# Designing a minibinder against a PrcB C-terminal domain protein

The target is a PrcB C-terminal domain-containing protein from Flavobacteriia. The site considered here combines β-strands with neighbouring loops and presents a mixture of charged, polar and nonpolar side chains.

Target sequence: MKNYIKTFSLLFLAISSLTLTTGCGGKKMDTPEKTFGLTSYYDVMLEGNNSNHENQEAIIVESEEAMQEMMAQINSTRKPGLKIPSVNFKKEALIFAYGGQKSTGGFSVEVTEVRNEKSLLHFNFELIKADGDMATMSITTPFKIIKVERDDKKITASF

The starting minibinder has 63 residues, with three strands and two helices: PRRRIFRNPALSLEIDDDGNVTLRFDPRNRLPERDVEEFRRVARRYGLEAEAEEYLRYLAARA

The two are predicted to dock like this:
């Protein structure tokens, strides 16, 4: 009796998988679409081109108070401001990765290495210029905010 | 010692004897389609299927 239902479910999932694999399209993103993230290590919460933070650095944020202060800086020139991430700081932390000030658009902050060790979870970031989009001439401060689970590990980050 | 269990200019996976995992990737490069099945096979062998499928979804979304 259940075999017929399970067979249909498997075929439906297979059909859905095939349609997903045939999907293609260029995307131009000013907000994250199903973000690049290894969900076993981090989730992208926010990213953009204007952080109001001019220095290149990665900052670990482990409290609601710290997150609110840093989001206030990011939102100080926005109307409306970006949505504040919902984070359980008992189990999670944020990394605010600031790419620094650039004289053009087309830069993004990307995670380029994840080192998962017994007592340490480390993230490397790089500032990446998109190939072929070189016409935008404006001052930008690209940034990315990721959420990570603590898992009783020290969280570190660098450029 | 660390072993590089998958090697490609776009992506490498390393694992050591203690089970520490290092994932390196260069967003400027793409994993060629001819290497996708090898990547899946290696990831499955080492219990990294979730990581592999997420990366492949990322590549598909950028195409």
């Amino acid at each position: 009796m259940k075999n017929y239902i399970k067979t249909f479910s498997l075929l439906f999932l297979a059909i859905s998988s095939l349609t997903l694999t045939t999907g293609c399209g260029g995307k131009k993103m000013d907000t994250p679409e199903k973000t690049f993230g290894l969900t076993s290590y981090y989730d992208v919460m926010l990213e953009g081109n204007n952080s109001n933070h001019e220095n290149q650095e990665a900052i670990i944020v482990e409290s609601e108070e710290a997150m609110q202060e840093m989001m206030a800086q990011i939102n100080s020139t926005r109307k409306p401001g970006l949505k504040i991430p919902s984070v359980n700081f008992k189990k999670e932390a944020l990394i605010f990765a600031y790419g620094g000030q650039k004289s053009t658009g087309g830069f993004s902050v990307e995670v380029t290495e994840v080192r998962n060790e017994k007592s340490l979870l480390h993230f490397n970031f790089e500032l990446i210029k998109a190939d072929g989009d070189m016409a935008t001439m404006s001052i930008t401060t690209p940034f990315k905010i990721i959420k990570v689970e603590r898992d009783d590990k020290k969280i570190t980050a660098s450029f | 010692p660390r072993r590089r269990i998958f090697r490609n200019p776009a992506l490498s996976l390393e694992i050591d004897d203690d089970g520490n995992v290092t994932l390196r990737f260069d967003p400027r490069n793409r994993l060629p389609e001819r290497d996708v099945e090898e990547f899946r096979r290696v990831a499955r062998r080492y219990g990294l299927e979730a990581e592999a499928e997420e990366y492949l979804r990322y590549l598909a979304a950028r195409a």

All structures, and all judgements of whether binding rises or falls, are computed rather than measured. Each step mutates the incumbent, the best design so far. Residues belong to the binder unless identified as the target's.

## The binder's third strand and its helices

Step 1 puts isoleucine in place of Thr22 and glutamine in place of Arg24 on the third strand, with methionine in place of Tyr58 and glycine in place of Ala61 on the second helix. The starting design has no reliable docking position, so these residues have no assignable contacts. All told, the variant is predicted to bind more weakly. Its placement is also uncertain, leaving no structural explanation.

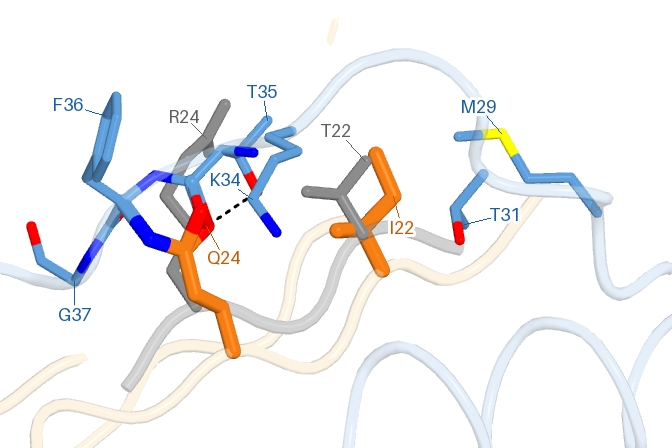
Isoleucine in place of Thr22 and glutamine in place of Arg24 near target Lys34, Thr35 and Phe36, with old side chains gray, new ones orange and target residues blue. The close-ups each come from a single predicted structure, whose polar contacts are dashed; the text goes by what most predictions agree on, which may be fewer bonds.

Step 2 pairs isoleucine in place of Thr22 with proline in place of Phe25, another strand residue without a known partner. Carrying both, the binder forms a weaker predicted interaction than the incumbent. Again no trustworthy complex emerges.

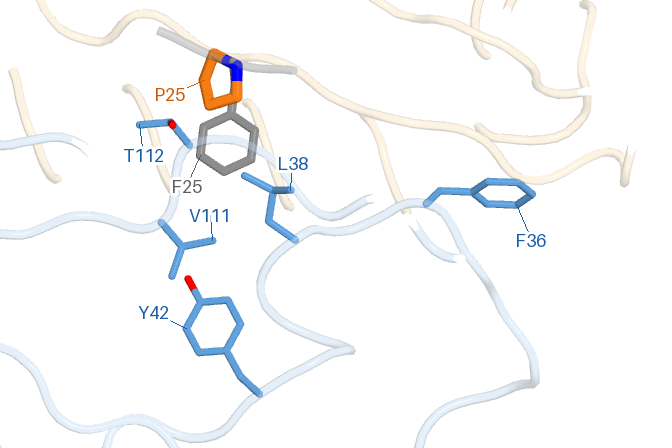
Proline in place of Phe25, with target Tyr42, Val111 and Thr112.

Step 3 tries alanine in place of strand residue Val21, tyrosine in place of loop residue Arg28 and histidine in place of Glu54 on the second helix, none with defined contacts. If we introduce these, the prediction is looser binding. The docking remains unresolved, and the starting design stays the incumbent.

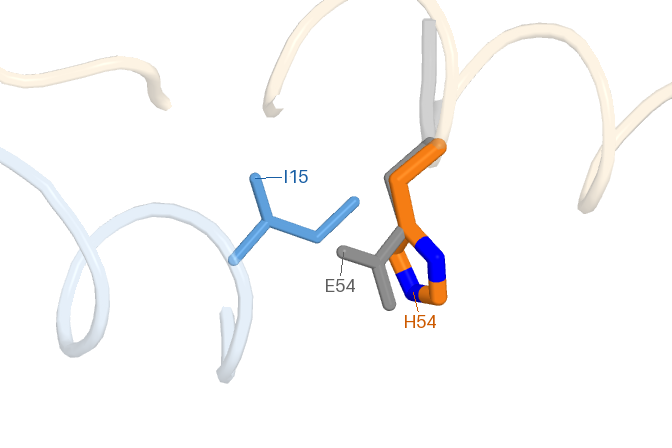
Histidine in place of Glu54, with target Ile15.

Step 4 uses serine in place of Val21, alanine in place of Arg44 on the first helix and isoleucine in place of Tyr55 on the second, all likewise without known partners. The combination appears highly beneficial to predicted binding and becomes the incumbent.

A defined complex now forms. Ser21 rests against target Phe36 and makes a backbone hydrogen bond with target Asn116, suggesting that the third strand pairs with a target strand. Ile55 grazes target Leu38, while Ala44 makes no consistent contact. Smaller side chains may allow a closer approach, but no single mutation can take the credit.

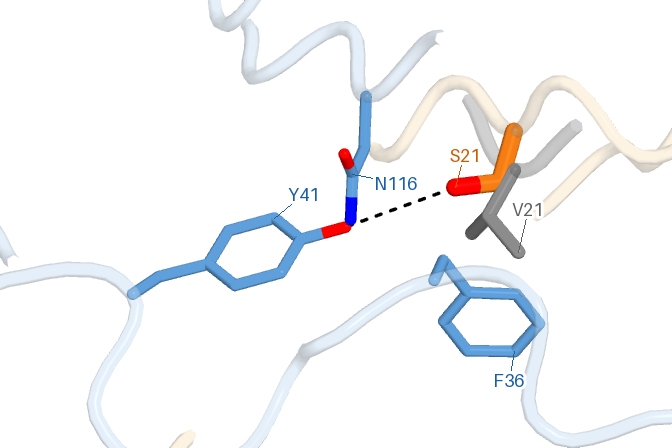
Serine in place of Val21, with target Phe36, Tyr41 and Asn116.

Step 5 restores valine in place of Ser21 and tyrosine in place of Ile55, giving up the side chains just described. It adds valine in place of Arg4, which lies off the interface on the first strand, and proline in place of Glu51, which leans from the second helix onto target Leu38 and Thr39. If these mutations are made, the binder is expected to bind far worse. The defined docking disappears, possibly because of the two reversions, although the other mutations could contribute.

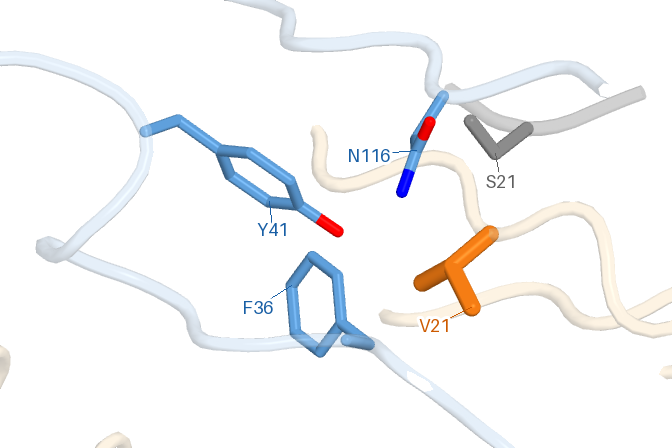
Valine in place of Ser21, with target Phe36, Tyr41 and Asn116.

## Helix contacts and the rim of the interface

Step 6 places valine in place of Glu51, beside target Leu38 and Thr39, and arginine in place of Tyr58, which lies against target Tyr42 and hydrogen-bonds to target Glu110. All told, this variant binds more strongly in the model and becomes the incumbent.

Val51 contacts target Leu38 and Tyr41, nonpolar neighbours that plausibly suit it better than they suit a carboxylate. Arg58 lies along target Tyr42 and hydrogen-bonds to its backbone. Leu23 and Ile55 also gain contact with target Tyr41, though Glu54 now sits near the like-charged target Asp43.

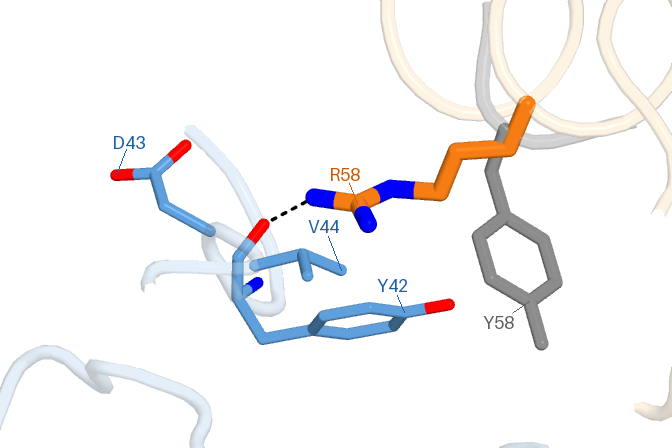
Arginine in place of Tyr58, with target Tyr42, Asp43 and Val44.

Step 7 tries tyrosine in place of Arg24, which forms a salt bridge with target Glu113, and asparagine in place of Pro27, a loop residue against target Glu110 and Ile128. It also has serine in place of Tyr46, a first-helix residue brushing target Pro32 and Thr35, and glycine in place of Val51, the partner of target Leu38 and Tyr41. Carrying these, the binder forms a far weaker predicted interaction than the incumbent. It no longer docks reliably, perhaps because a charge pair and two packing contacts are disturbed at once.

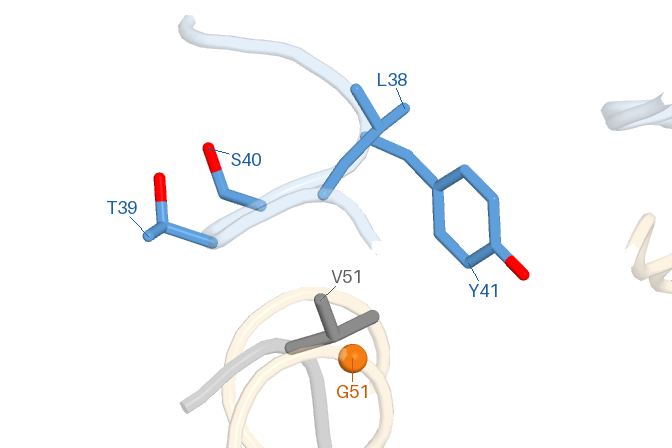
Glycine in place of Val51, with target Leu38, Thr39, Ser40 and Tyr41.

Step 8 puts histidine in place of Asp18, a loop residue skimming target Phe36, and alanine in place of Leu23, which contacts target Tyr41 and pairs its backbone with target Val114. If we introduce both, we see looser modelled binding. His18 finds no lasting partner. Ala23 keeps the backbone bond but cannot reach the tyrosine, a likely cost of its short side chain.

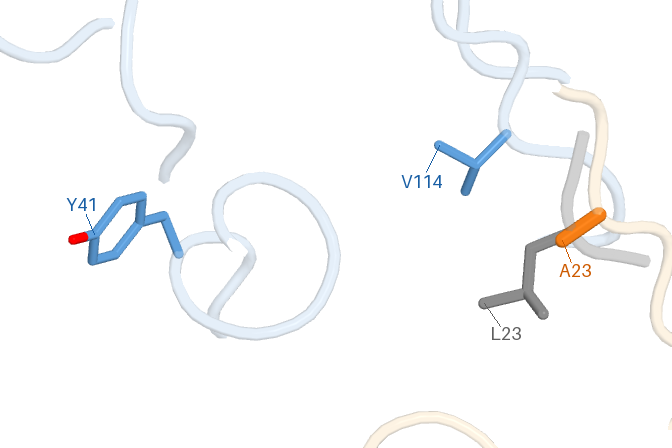
Alanine in place of Leu23, with target Tyr41 and Val114.

Step 9 makes one mutation, asparagine in place of Asp16, a second-strand residue with no persistent target contact. It appears detrimental to predicted binding. Asn16 also stays clear of the target, but the binder shifts, Asn20 bonds to the backbone of target Lys118, and Glu54 moves away from target Asp43. These contacts do not explain the loss.

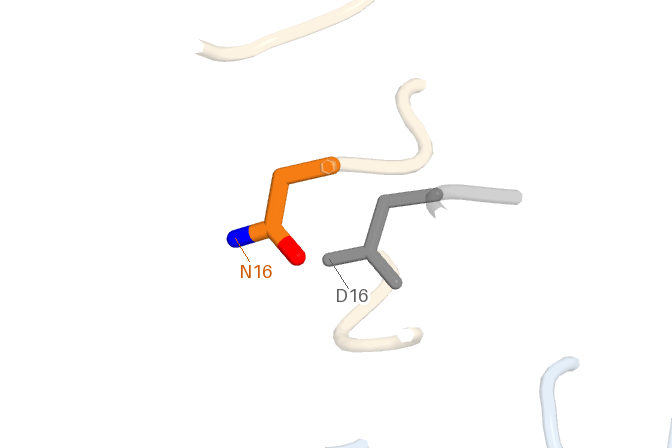
Asparagine in place of Asp16, with no target residue near enough to draw.

Step 10 introduces alanine in place of Gly19, which lightly meets target residues 34 to 36 and Asn116, and serine in place of Phe25, which contacts target Val111 and Thr112 and shares a backbone bond with the latter. With them come valine in place of Pro27, against target Glu110 and Ile128, and glutamine in place of Glu54, near target Asp43. If these are made, the binder is predicted to bind far worse. No dependable complex remains. Altering both ends of the paired strand may outweigh any relief of charge repulsion.

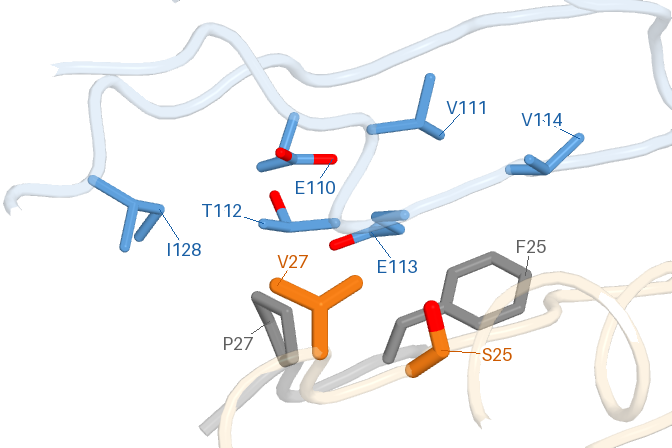
Serine in place of Phe25 and valine in place of Pro27, with target Glu110, Val111, Thr112 and Ile128.

Step 11 has isoleucine in place of Arg45 and asparagine in place of Tyr46, first-helix residues that both graze target Pro32. It adds threonine in place of Val51, against target Leu38 and Tyr41, and histidine in place of Ala63, at the free C-terminus. All told, the variant binds more weakly in the calculation.

The binder shifts, and Thr51 hydrogen-bonds to target Glu33 and touches target Phe36. Asn46 brushes target Met29, while Ile45 and His63 have no stable partners. Positions 23, 51 and 55 all leave target Tyr41, and the new polar contacts apparently fail to compensate.

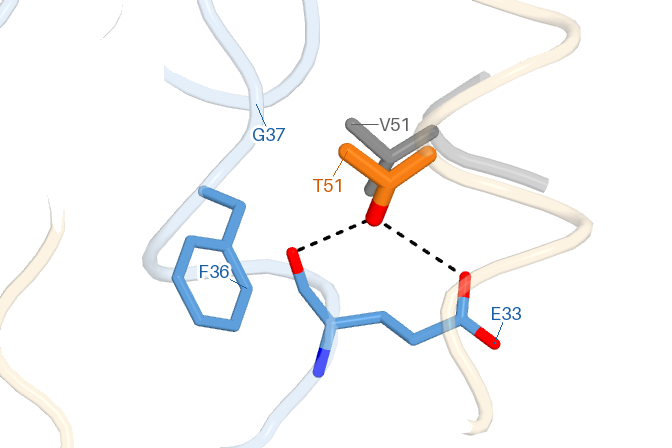
Threonine in place of Val51, with target Glu33, Phe36 and Gly37.

Step 12 revisits isoleucine in place of Thr22, which now contacts target Glu113. On the second helix it puts arginine in place of the noncontacting Ala50, proline in place of Val51 beside target Leu38 and Tyr41, and serine in place of Glu54 near target Asp43. Carrying these, the binder forms a stronger predicted interaction than the incumbent, which it replaces.

Ile22 spans target Glu113 and Arg115, whose side chains have nonpolar stems. Arg50 reaches target Thr39, Pro51 fits against target Leu38, Ser40 and Tyr41, and Arg58 gains target Val44. Ser54 trades repulsion for a hydrogen bond to the backbone of target Tyr42. Broader packing and better charge matching probably both help, though their shares are unknown.

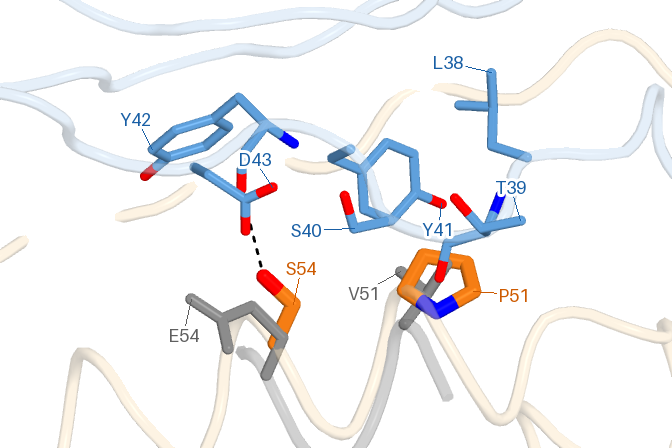
Proline in place of Val51 and serine in place of Glu54, with target Leu38 through Asp43.

## The paired strand and the surroundings of target Tyr41

Step 13 combines valine in place of Ser21, whose backbone bonds to target Asn116, with tryptophan in place of Arg58. The arginine contacts target Tyr42 through Val44, bonding to the tyrosine's backbone and forming a salt bridge with target Asp43. If we introduce this pair, we expect looser binding.

Val21 keeps the backbone bond and touches target Thr35. Trp58 meets target Tyr42, Val44 and Val111 but makes neither of arginine's polar interactions. The binder shifts, taking Leu23 and Pro51 off target Tyr41, so the added nonpolar bulk may cost more than it supplies.

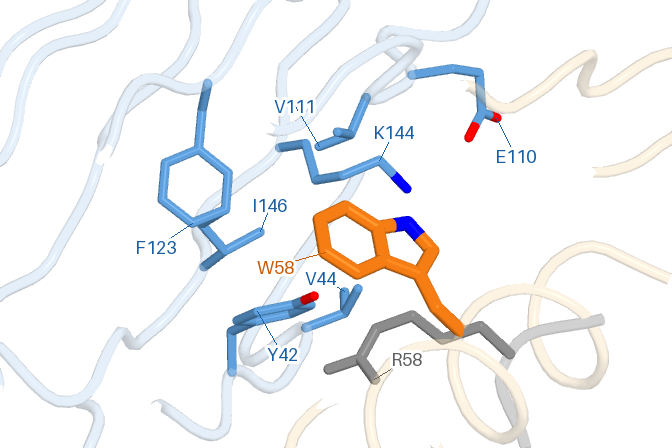
Tryptophan in place of Arg58, with target Tyr42, Val44 and Val111.

Step 14 tests proline in place of Phe25 alone, replacing the residue that contacts target Val111 and shares a backbone bond with target Thr112. The mutation appears beneficial to modelled binding and is carried forward.

Pro25 still touches target Thr112, but it has no amide hydrogen to donate, and the backbone bond goes. Arg28 gains a salt bridge with target Glu126, and Ser54 bonds to the backbone of target Tyr41. Arg58 loses its salt bridge and approaches the like-charged target Lys144. The contacts give a mixed account, but proline may set the strand's end in a shape that presents the next loop well. Together with Ile22, it lowered the prediction in step 2, so a mutation's value depends on its background.

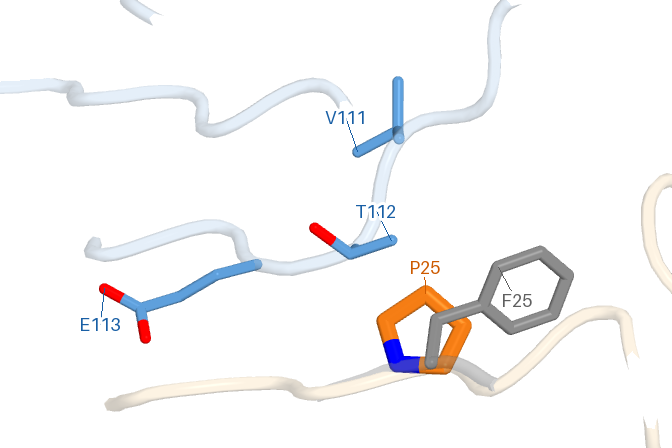
Proline in place of Phe25, with target Val111, Thr112 and Glu113.

Step 15 tries isoleucine in place of Leu23, the partner of target Tyr41 and Val114. If this mutation is made, the binder is expected to bind worse. The backbone bond survives, but positions 23 and 51 both lose the tyrosine, and a new salt bridge from Arg50 to target Glu149 evidently does not compensate. Given the similar result with alanine, leucine's reach and shape seem to matter beyond hydrophobicity.

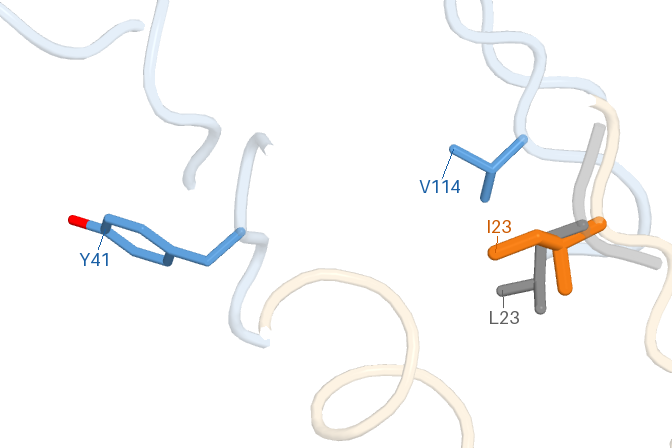
Isoleucine in place of Leu23, with target Tyr41 and Val114.

Step 16 puts isoleucine in place of Leu13, a second-strand residue that just reaches target Tyr41. All told, the variant is predicted to bind more weakly. Ile13 makes no sustained contact, the binder shifts, and Leu23 and Pro51 lose the tyrosine as Arg50 moves onto it. Leu13 may therefore support the packing around that ring.

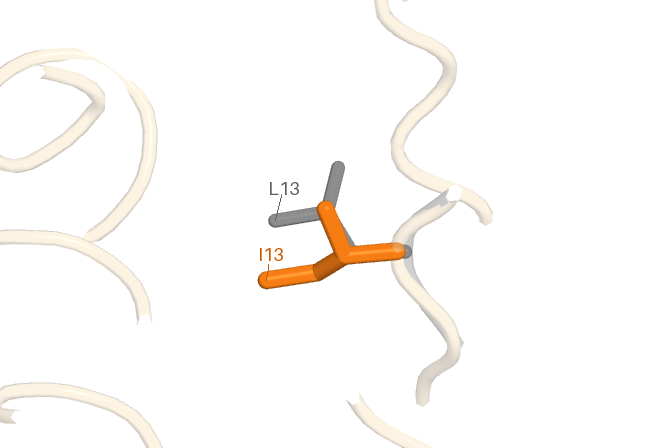
Isoleucine in place of Leu13, with no target residue near enough to draw.

Step 17 uses alanine in place of Leu13, at the edge of target Tyr41, and valine in place of Ile55, which lies against target Tyr41 and Tyr42. Carrying both, the binder forms a far weaker computed interaction than the incumbent. Ala13 is out of reach, Val55 only grazes target Tyr42, and Leu23 loses target Tyr41 as the binder shifts. Shortening both side chains probably leaves the tyrosine's pocket underfilled.

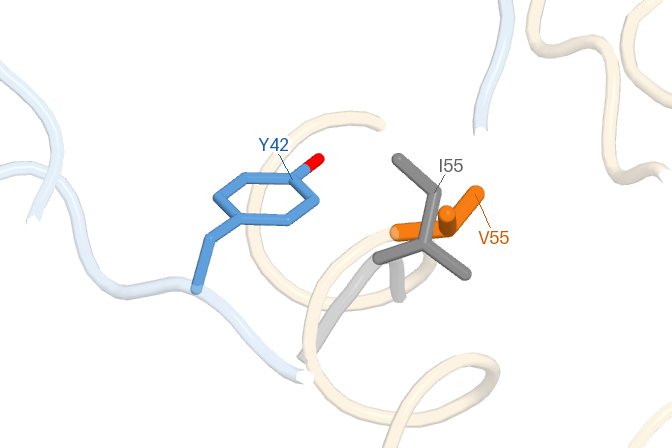
Valine in place of Ile55, with target Tyr42.

## The interface as a whole

The best design is that of step 14, with a confidently modelled interface and far stronger predicted binding than the start. It retains the mutations to Ser21, Ile22, Pro25, Ala44, Arg50, Pro51, Ser54, Ile55 and Arg58.

Final sequence: PRRRIFRNPALSLEIDDDGNSILRPDPRNRLPERDVEEFRRVAARYGLERPAESILRRLAARA

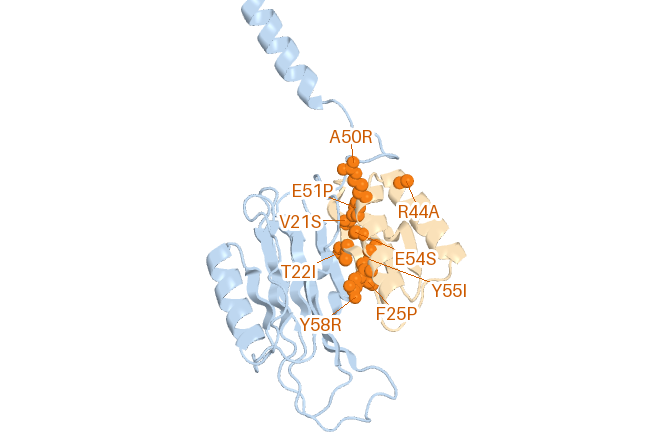
The final complex, with the target pale blue, the binder pale orange and side chains that differ from the start as orange spheres.

The predictions favor a strand paired with the target's own, with backbone bonds from Ser21 to target Asn116 and from Leu23 to target Val114. Nonpolar Ile22 lies across target Glu113 and Arg115, while Pro25 and Pro27 provide compact contacts with target Thr112 and Ile128. Arginines at 24, 28 and 62 complement target Glu113, Glu126 and Glu110, although none is tested alone.

They also favor close nonpolar packing around target Tyr41, using leucines at 13 and 23, proline at 51 and isoleucine at 55. Beside that cluster, the preferred helix has a small hydrogen-bonding residue at 54 and a long, flexible arginine at 58, against target Tyr42 and Val44.

The predictions argue against shortening or reshaping the two leucines, and against giving up Asp16. On the less certain evidence of combined mutations, they also discourage an acid at 54, glycine or threonine at 51, a smaller residue at 55 and an aromatic ring at 58.